The starting design is a nanobody that meets its target, a calcium-binding protein from an unclassified Hyphomicrobium, with all three CDR loops and a little of its framework. Every structure and every effect on binding described here is computed, not measured.

Target: MLDTDNDATVDLAEAKQAGAAVFDRLDSDKDGTLNVDELSGRLTKEEIEAGNPGHKDNLTRDQYLAIVDLRFKGVDSSHDQKLDIQELSSPSGESLVKLIVYRILI

Starting nanobody: QVQLVQSGGGLVQAGGSLRLSCAASVRIESALLVGWYRQAPGKQRELVADIDIFGRINYADSGKGRFTISRDNAKNTVYLQMNRLKPEDTAVYYCHALYLGRKMYEAWGQGTQVTVSS

Predicted complex (target, then binder):
Amino acid sequence: MLDTDNDATVDLAEAKQAGAAVFDRLDSDKDGTLNVDELSGRLTKEEIEAGNPGHKDNLTRDQYLAIVDLRFKGVDSSHDQKLDIQELSSPSGESLVKLIVYRILI
Amino acid sequence: QVQLVQSGGGLVQAGGSLRLSCAASVRIESALLVGWYRQAPGKQRELVADIDIFGRINYADSGKGRFTISRDNAKNTVYLQMNRLKPEDTAVYYCHALYLGRKMYEAWGQGTQVTVSS
Repeated sequence: MLDTDNDATVDLAEAKQAGAAVFDRLDSDKDGTLNVDELSGRLTKEEIEAGNPGHKDNLTRDQYLAIVDLRFKGVDSSHDQKLDIQELSSPSGESLVKLIVYRILI
Repeated sequence: QVQLVQSGGGLVQAGGSLRLSCAASVRIESALLVGWYRQAPGKQRELVADIDIFGRINYADSGKGRFTISRDNAKNTVYLQMNRLKPEDTAVYYCHALYLGRKMYEAWGQGTQVTVSS
């Protein structure tokens, strides 16, 4: 019996599910997008534009989750598709955590 | 399943102090967030203070300068020291934590009444 990473890790599906919950909570007018002001402290204007080229300064739910996906993979230094507390508390992990935990901002 | 067991609280005169404790059944340093909320009668539950995994502390304006959150990882306990209490601080106080697991999940303490009399 191993208690290695099941109780103290997050996988990609969980990160995307948590990110979706953050998106939905931020989308107070329920228009399916978040603009620069709604994403303040989580993504810069430049990061938003990179995630939605041609749609200026907002993100759809799917585009937001694509950023979550990309950041998750960038934090996963062990390449086991799971992130532990050590990885999440790192500088690169902070960039992901601010997208998937509503209360955590820069 | 994570259990958060609260202690402390009670009746205190204005200007007094109380320390609330919240003991966790798992390691408290594994929480992405751990902190305190309160709910006064007829009001929504509101954040009082929390600590994130980066060690950053956030205080709501209502208690800033009077309240201090801390944690003791060896005891798996988070504390709220409340000084210079006012009747407006009267509420049920709840310990709250966001944990990792097979998925991220919230845990809430049972609540403790704090009553500040004038």

Residues are numbered sequentially along each chain, not by an antibody scheme. The binder's L33, L47, D52 and L98 gather around the target's V101, R103 and I104, and binder D50 forms a salt bridge with that arginine. In CDR2, I53 and F54 lie against the target's helices, while R56 pairs with target E94. In CDR3, L100 sits between a short target strand and a helix. Each candidate is compared with the reference, the best design so far.

The first candidate, D52→A, underperforms in silico. The binder's aspartate in CDR2 rests against target I104, and with alanine the complex has no reliable pose. Removing the carboxylate may cost both contact and a favorable charge near target R103.

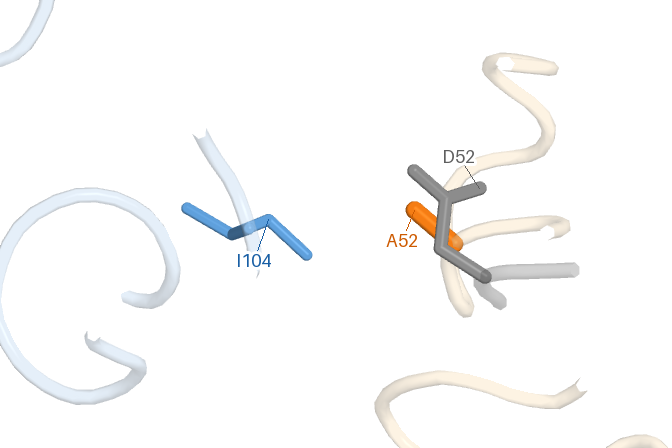
D52→A beside target I104, with the old side chain in gray, the new one in orange and target residues in blue. The close-ups each come from a single predicted structure, whose polar contacts are dashed; the text follows the consensus of the predictions, so the two can differ.

Combining D50→E with I53→T is predicted to impair binding. The first replacement lengthens the salt-bridging acid, and the second puts a smaller, polar side chain where isoleucine meets target I85 and S89. No dependable pose emerges, and either change could be responsible.

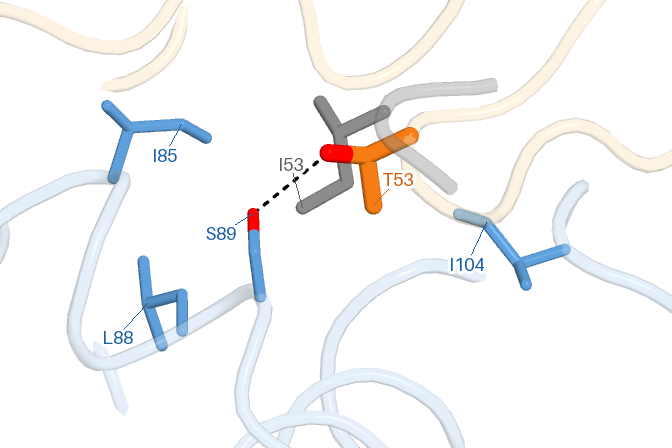
I53→T with target I85, L88, S89 and I104.

With D50→G and L100→Y, predicted affinity is lower. Glycine cannot pair with target R103, and tyrosine brings a bulky ring to the space leucine fills among target A8, T9, V10, I85 and L88. The binder's placement becomes uncertain.

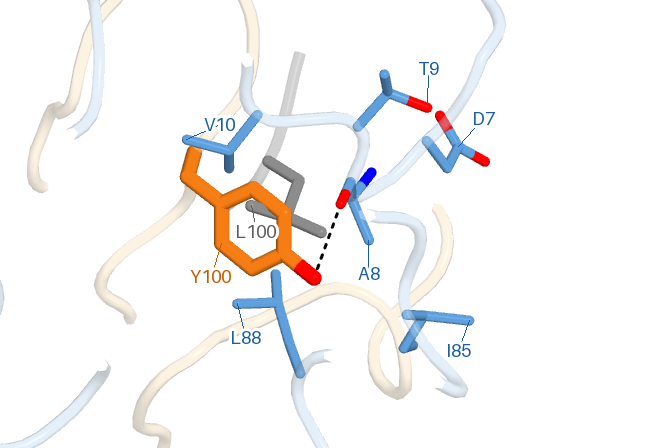
L100→Y among target D7, A8, T9, V10, I85 and L88.

S30→I in CDR1 leaves predicted affinity about the same. Serine only grazes target I85, whereas isoleucine packs against it. The added hydrophobic contact brings no evident benefit, so serine stays.

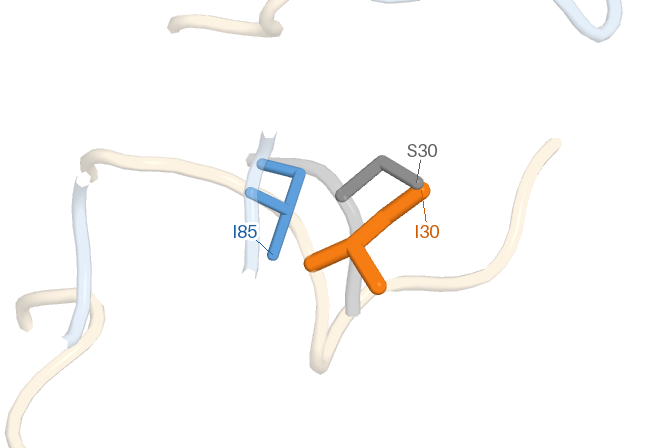
S30→I next to target I85.

The pair D50→R and L100→F is expected to hurt binding. A positive charge now replaces the partner of target R103, and a rigid ring replaces the CDR3 leucine. Repulsion and crowding are both plausible, but there is no trustworthy pose in which to check them.

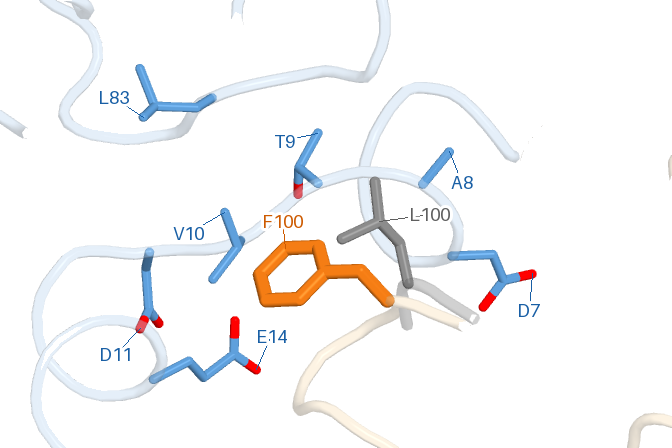
L100→F overlaid on the reference pose, near target D7 through D11, E14 and L83.

F54→R underperforms in silico. The binder's phenylalanine covers target S89, E94 and V97. Arginine might seem a good partner for the glutamate, yet the model cannot place the complex with confidence, suggesting that the nonpolar ring serves this patch better than a charge.

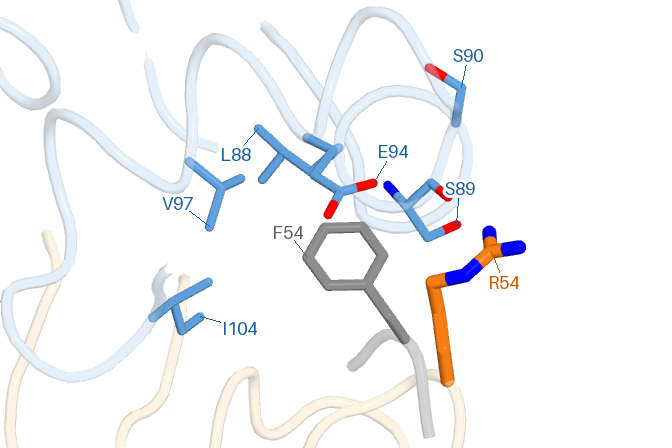
F54→R overlaid on the reference pose, with target L88, S89, S90, E94, V97 and I104.

I53→L makes no appreciable difference in silico. The binder's side chain keeps target I85 and trades S89 for L88. Either isomer apparently suits this spot, and isoleucine is retained.

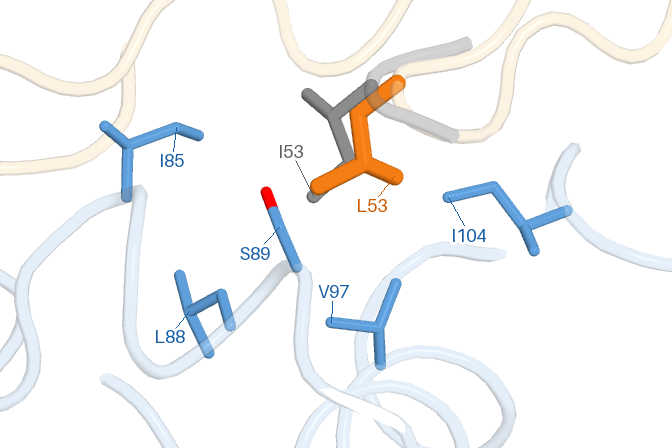
I53→L with target I85, L88, S89, V97 and I104.

Predicted affinity falls with L100→E and M104→S. Both make a hydrophobic CDR3 residue polar: the leucine nestled by target V10, I85 and L88, and the methionine lying on target A18 and I100. No clear pose remains, as might be expected when nonpolar surfaces lose their partners.

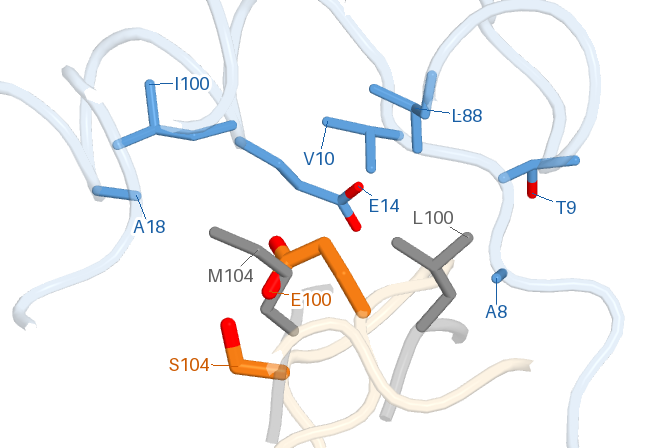
L100→E and M104→S with target A8, T9, V10, E14, A18, L88 and I100.

Together, D50→Y and G101→S are predicted to impair binding. Tyrosine removes the charge facing target R103, while serine adds a side chain where CDR3 brushes target T9. The pose is unresolved, and the two effects cannot be separated.

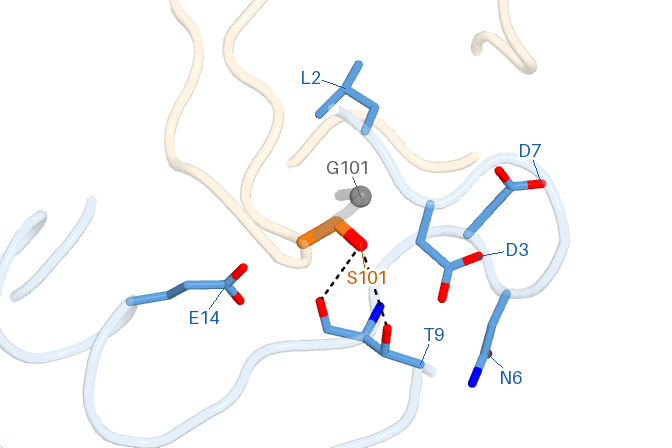
G101→S near target L2, D3, N6, D7, T9 and E14.

M104→F is about neutral for predicted binding. The ring keeps methionine's contacts with target A18 and I100 and also reaches V101. Elsewhere, binder Y37 gains a hydrogen bond to target R103, but binder L33 loses target V101. These changes may offset one another, and the reference stands.

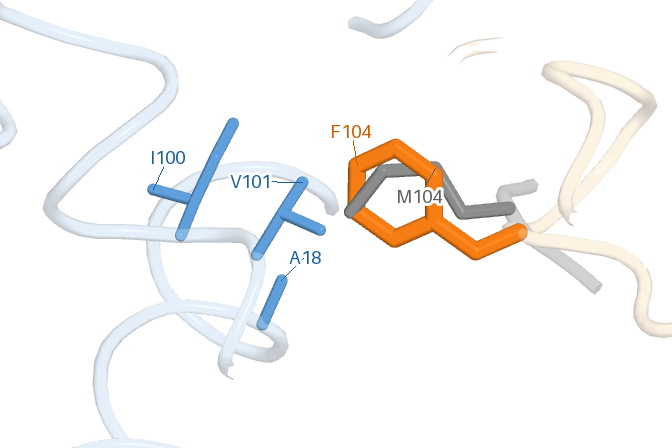
M104→F against target A18, I100 and V101.

A candidate carrying L33→F and F54→N has lower predicted affinity. It enlarges the CDR1 leucine that touches target V101, R103 and I104, and exchanges the CDR2 ring for a small amide. Crowding or lost packing could explain why no convincing pose appears.

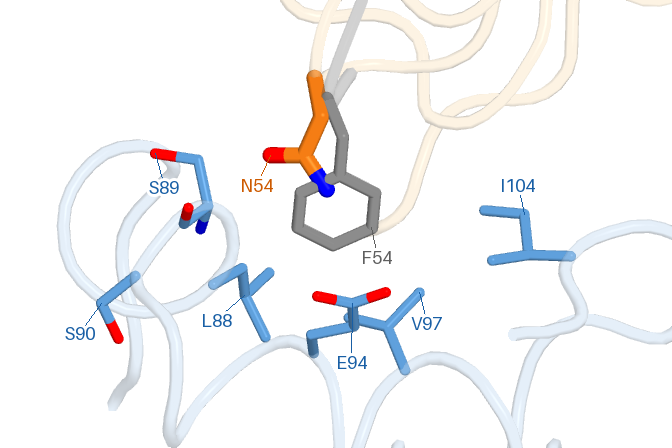
F54→N overlaid on the reference pose, with target L88, S89, S90, E94, V97 and I104.

On its own, D50→E is expected to hurt binding. Glutamate keeps the charge and adds just one methylene, yet the pose is no longer reliable. The salt bridge with target R103 seems to depend on reach as well as charge. This replacement could account for the earlier result with I53→T, leaving threonine's effect unknown.

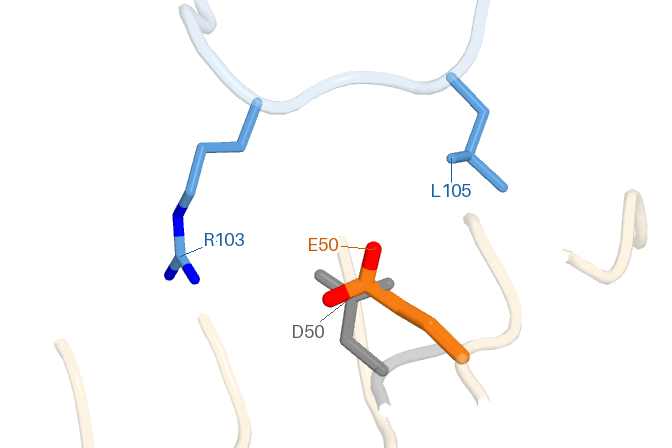
D50→E with target R103 and L105.

K103→G outperforms the reference in silico and takes its place. The CDR3 lysine packs against target E14, whereas glycine only skims T9, V10 and E14. Meanwhile, binder L32 gains contact with target I85, and binder L100 with target D84. Losing the long side chain may let the loop settle more comfortably along the target's strand.

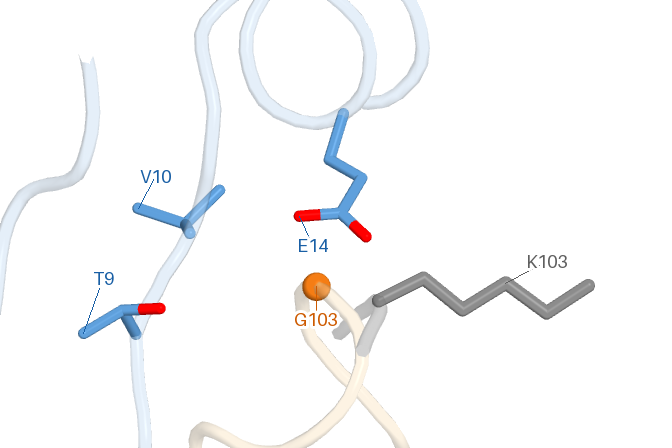
K103→G beside target T9, V10 and E14.

Adding I53→L and G103→L to this reference lowers predicted affinity. Binder L53 packs only on target L88, binder L103 leans on target E14, and binder F54 loses target I104. Since I53→L was neutral earlier, the restored bulk in CDR3 is the likelier cause, though it is not tested alone.

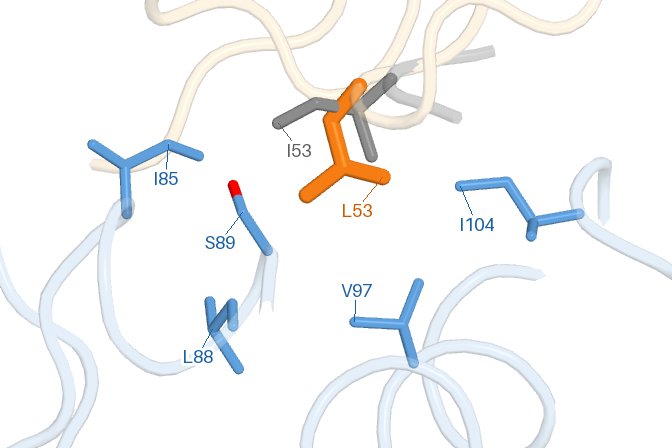
I53→L amid target I85, L88, S89, V97 and I104.

L33→T with G101→V is predicted to impair binding severely. Threonine keeps only faint contact with target V101 and R103, valine reaches target L2 and T4, and the pose shifts. Binder D52 gains a salt bridge with target R103 and binder L47 meets target I104. However, binder D52 and F54 both leave that isoleucine, and binder R56 loses its hydrogen bond to the backbone of target L105. The new contacts apparently fail to compensate.

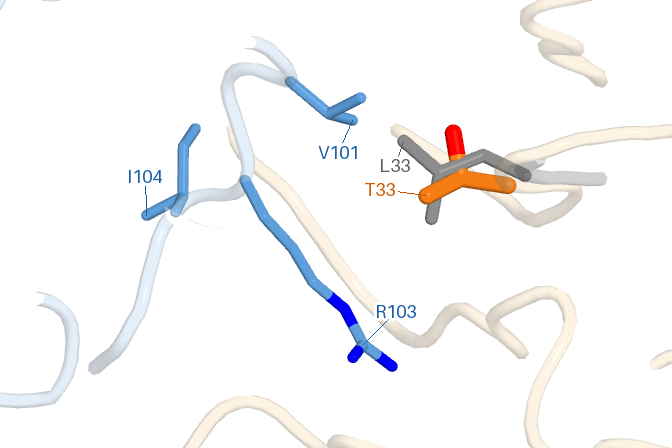
L33→T facing target V101, R103 and I104.

With M104→L, predicted affinity is essentially unchanged. In the current reference the methionine packs on target I100 and V101, while leucine touches these and A18 only lightly. The position seems tolerant of different hydrophobic shapes, and methionine stays.

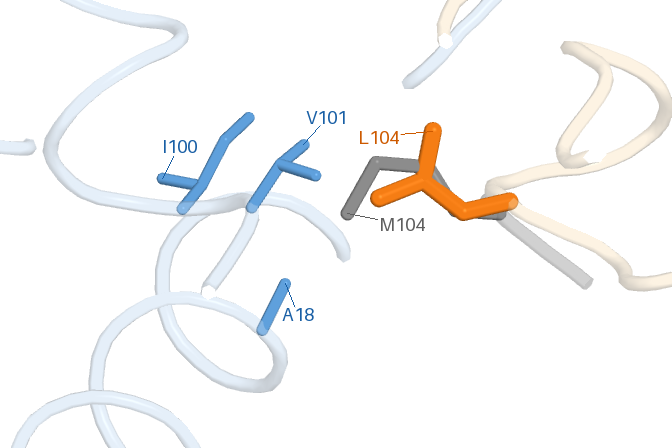
M104→L with target A18, I100 and V101.

The double replacement L100→F and M104→F underperforms in silico. Binder F100 keeps most of leucine's contacts but loses target V10, which binder F104 picks up along with A18 while giving up V101. Binder L32 also loses target I85. M104→F alone was neutral in an earlier reference, so the ring at position 100, or the two rings together, may fit poorly.

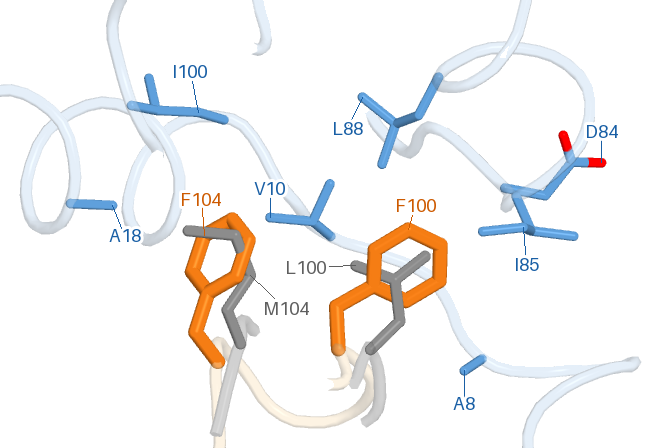
L100→F and M104→F among target A8, V10, A18, D84, I85, L88 and I100.

Predicted affinity is much higher with V26→F and L98→F, and this candidate becomes the reference. In CDR1, where valine has no stable contact, F26 just reaches target L2. In CDR3, F98 keeps leucine's contact with target V101 and adds Y102. The pose shifts: binder L32 moves from target I85 to V101, and target I104 passes from binder D52 and F54 to framework residues Y37 and L47. The contacts point to F98 as the larger contributor, but neither replacement is isolated.

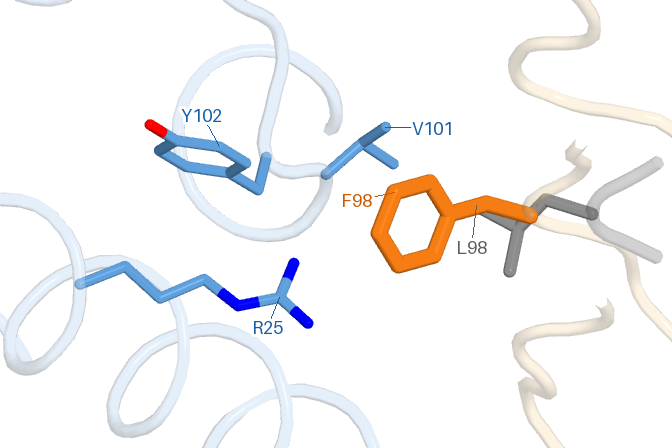
L98→F with target R25, V101 and Y102.

D50→W with F54→L underperforms by a wide margin in silico. Tryptophan abolishes the salt bridge with target R103, and leucine offers less surface to target S89 and E94 than phenylalanine. No credible pose is found, so their separate costs are unknown.

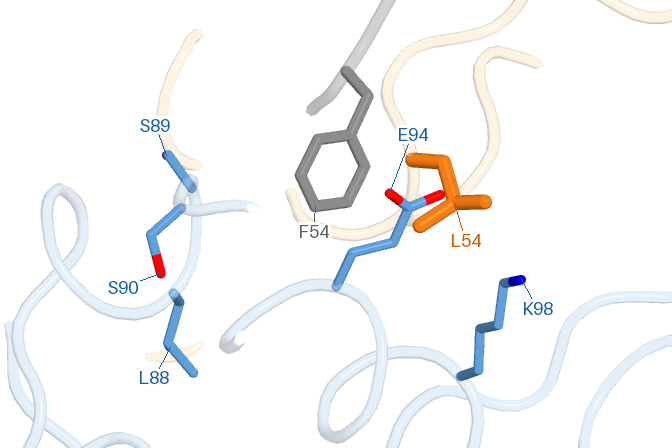
F54→L overlaid on the reference pose, with target L88, S89, S90, E94 and K98.

The best design overall carries V26→F, L98→F and K103→G. Its predicted affinity is far higher than that of the starting nanobody, although the modelled interface is only moderately confident.

Final nanobody: QVQLVQSGGGLVQAGGSLRLSCAASFRIESALLVGWYRQAPGKQRELVADIDIFGRINYADSGKGRFTISRDNAKNTVYLQMNRLKPEDTAVYYCHAFYLGRGMYEAWGQGTQVTVSS

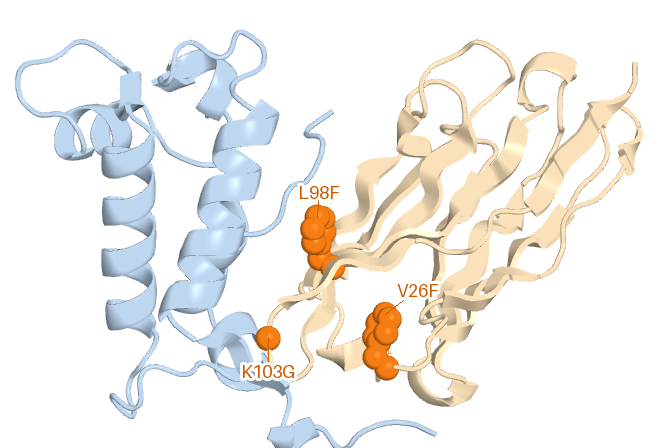
The final complex, with the target in pale blue, the binder in pale orange and the side chains that differ from the start as orange spheres.

Against this target, the predictions favor acidic partners for R103 and hydrophobic cover for the residues around it. In the final model, binder D50 and D52 both form salt bridges with that arginine. Binder L32, L33 and F98 pack on target V101, F98 also meets Y102, and the framework's Y37 and L47 cover target I104. Binder R56 and E106 add salt bridges with target E94 and R25, respectively.

Along the target's strand and helices, the predictions favor leucine at binder position 100 and glycines at 101 and 103, whose backbones form hydrogen bonds with the backbone of target T9. They also favor phenylalanine at binder position 54, while position 53 accepts isoleucine or leucine and position 104 accepts several hydrophobic side chains. The changes to avoid are altering D50, even to glutamate, trimming D52 to alanine and putting arginine at 54. On the weaker evidence of paired replacements, so are rings or a charge at 100, changes to L33 and added bulk at either glycine.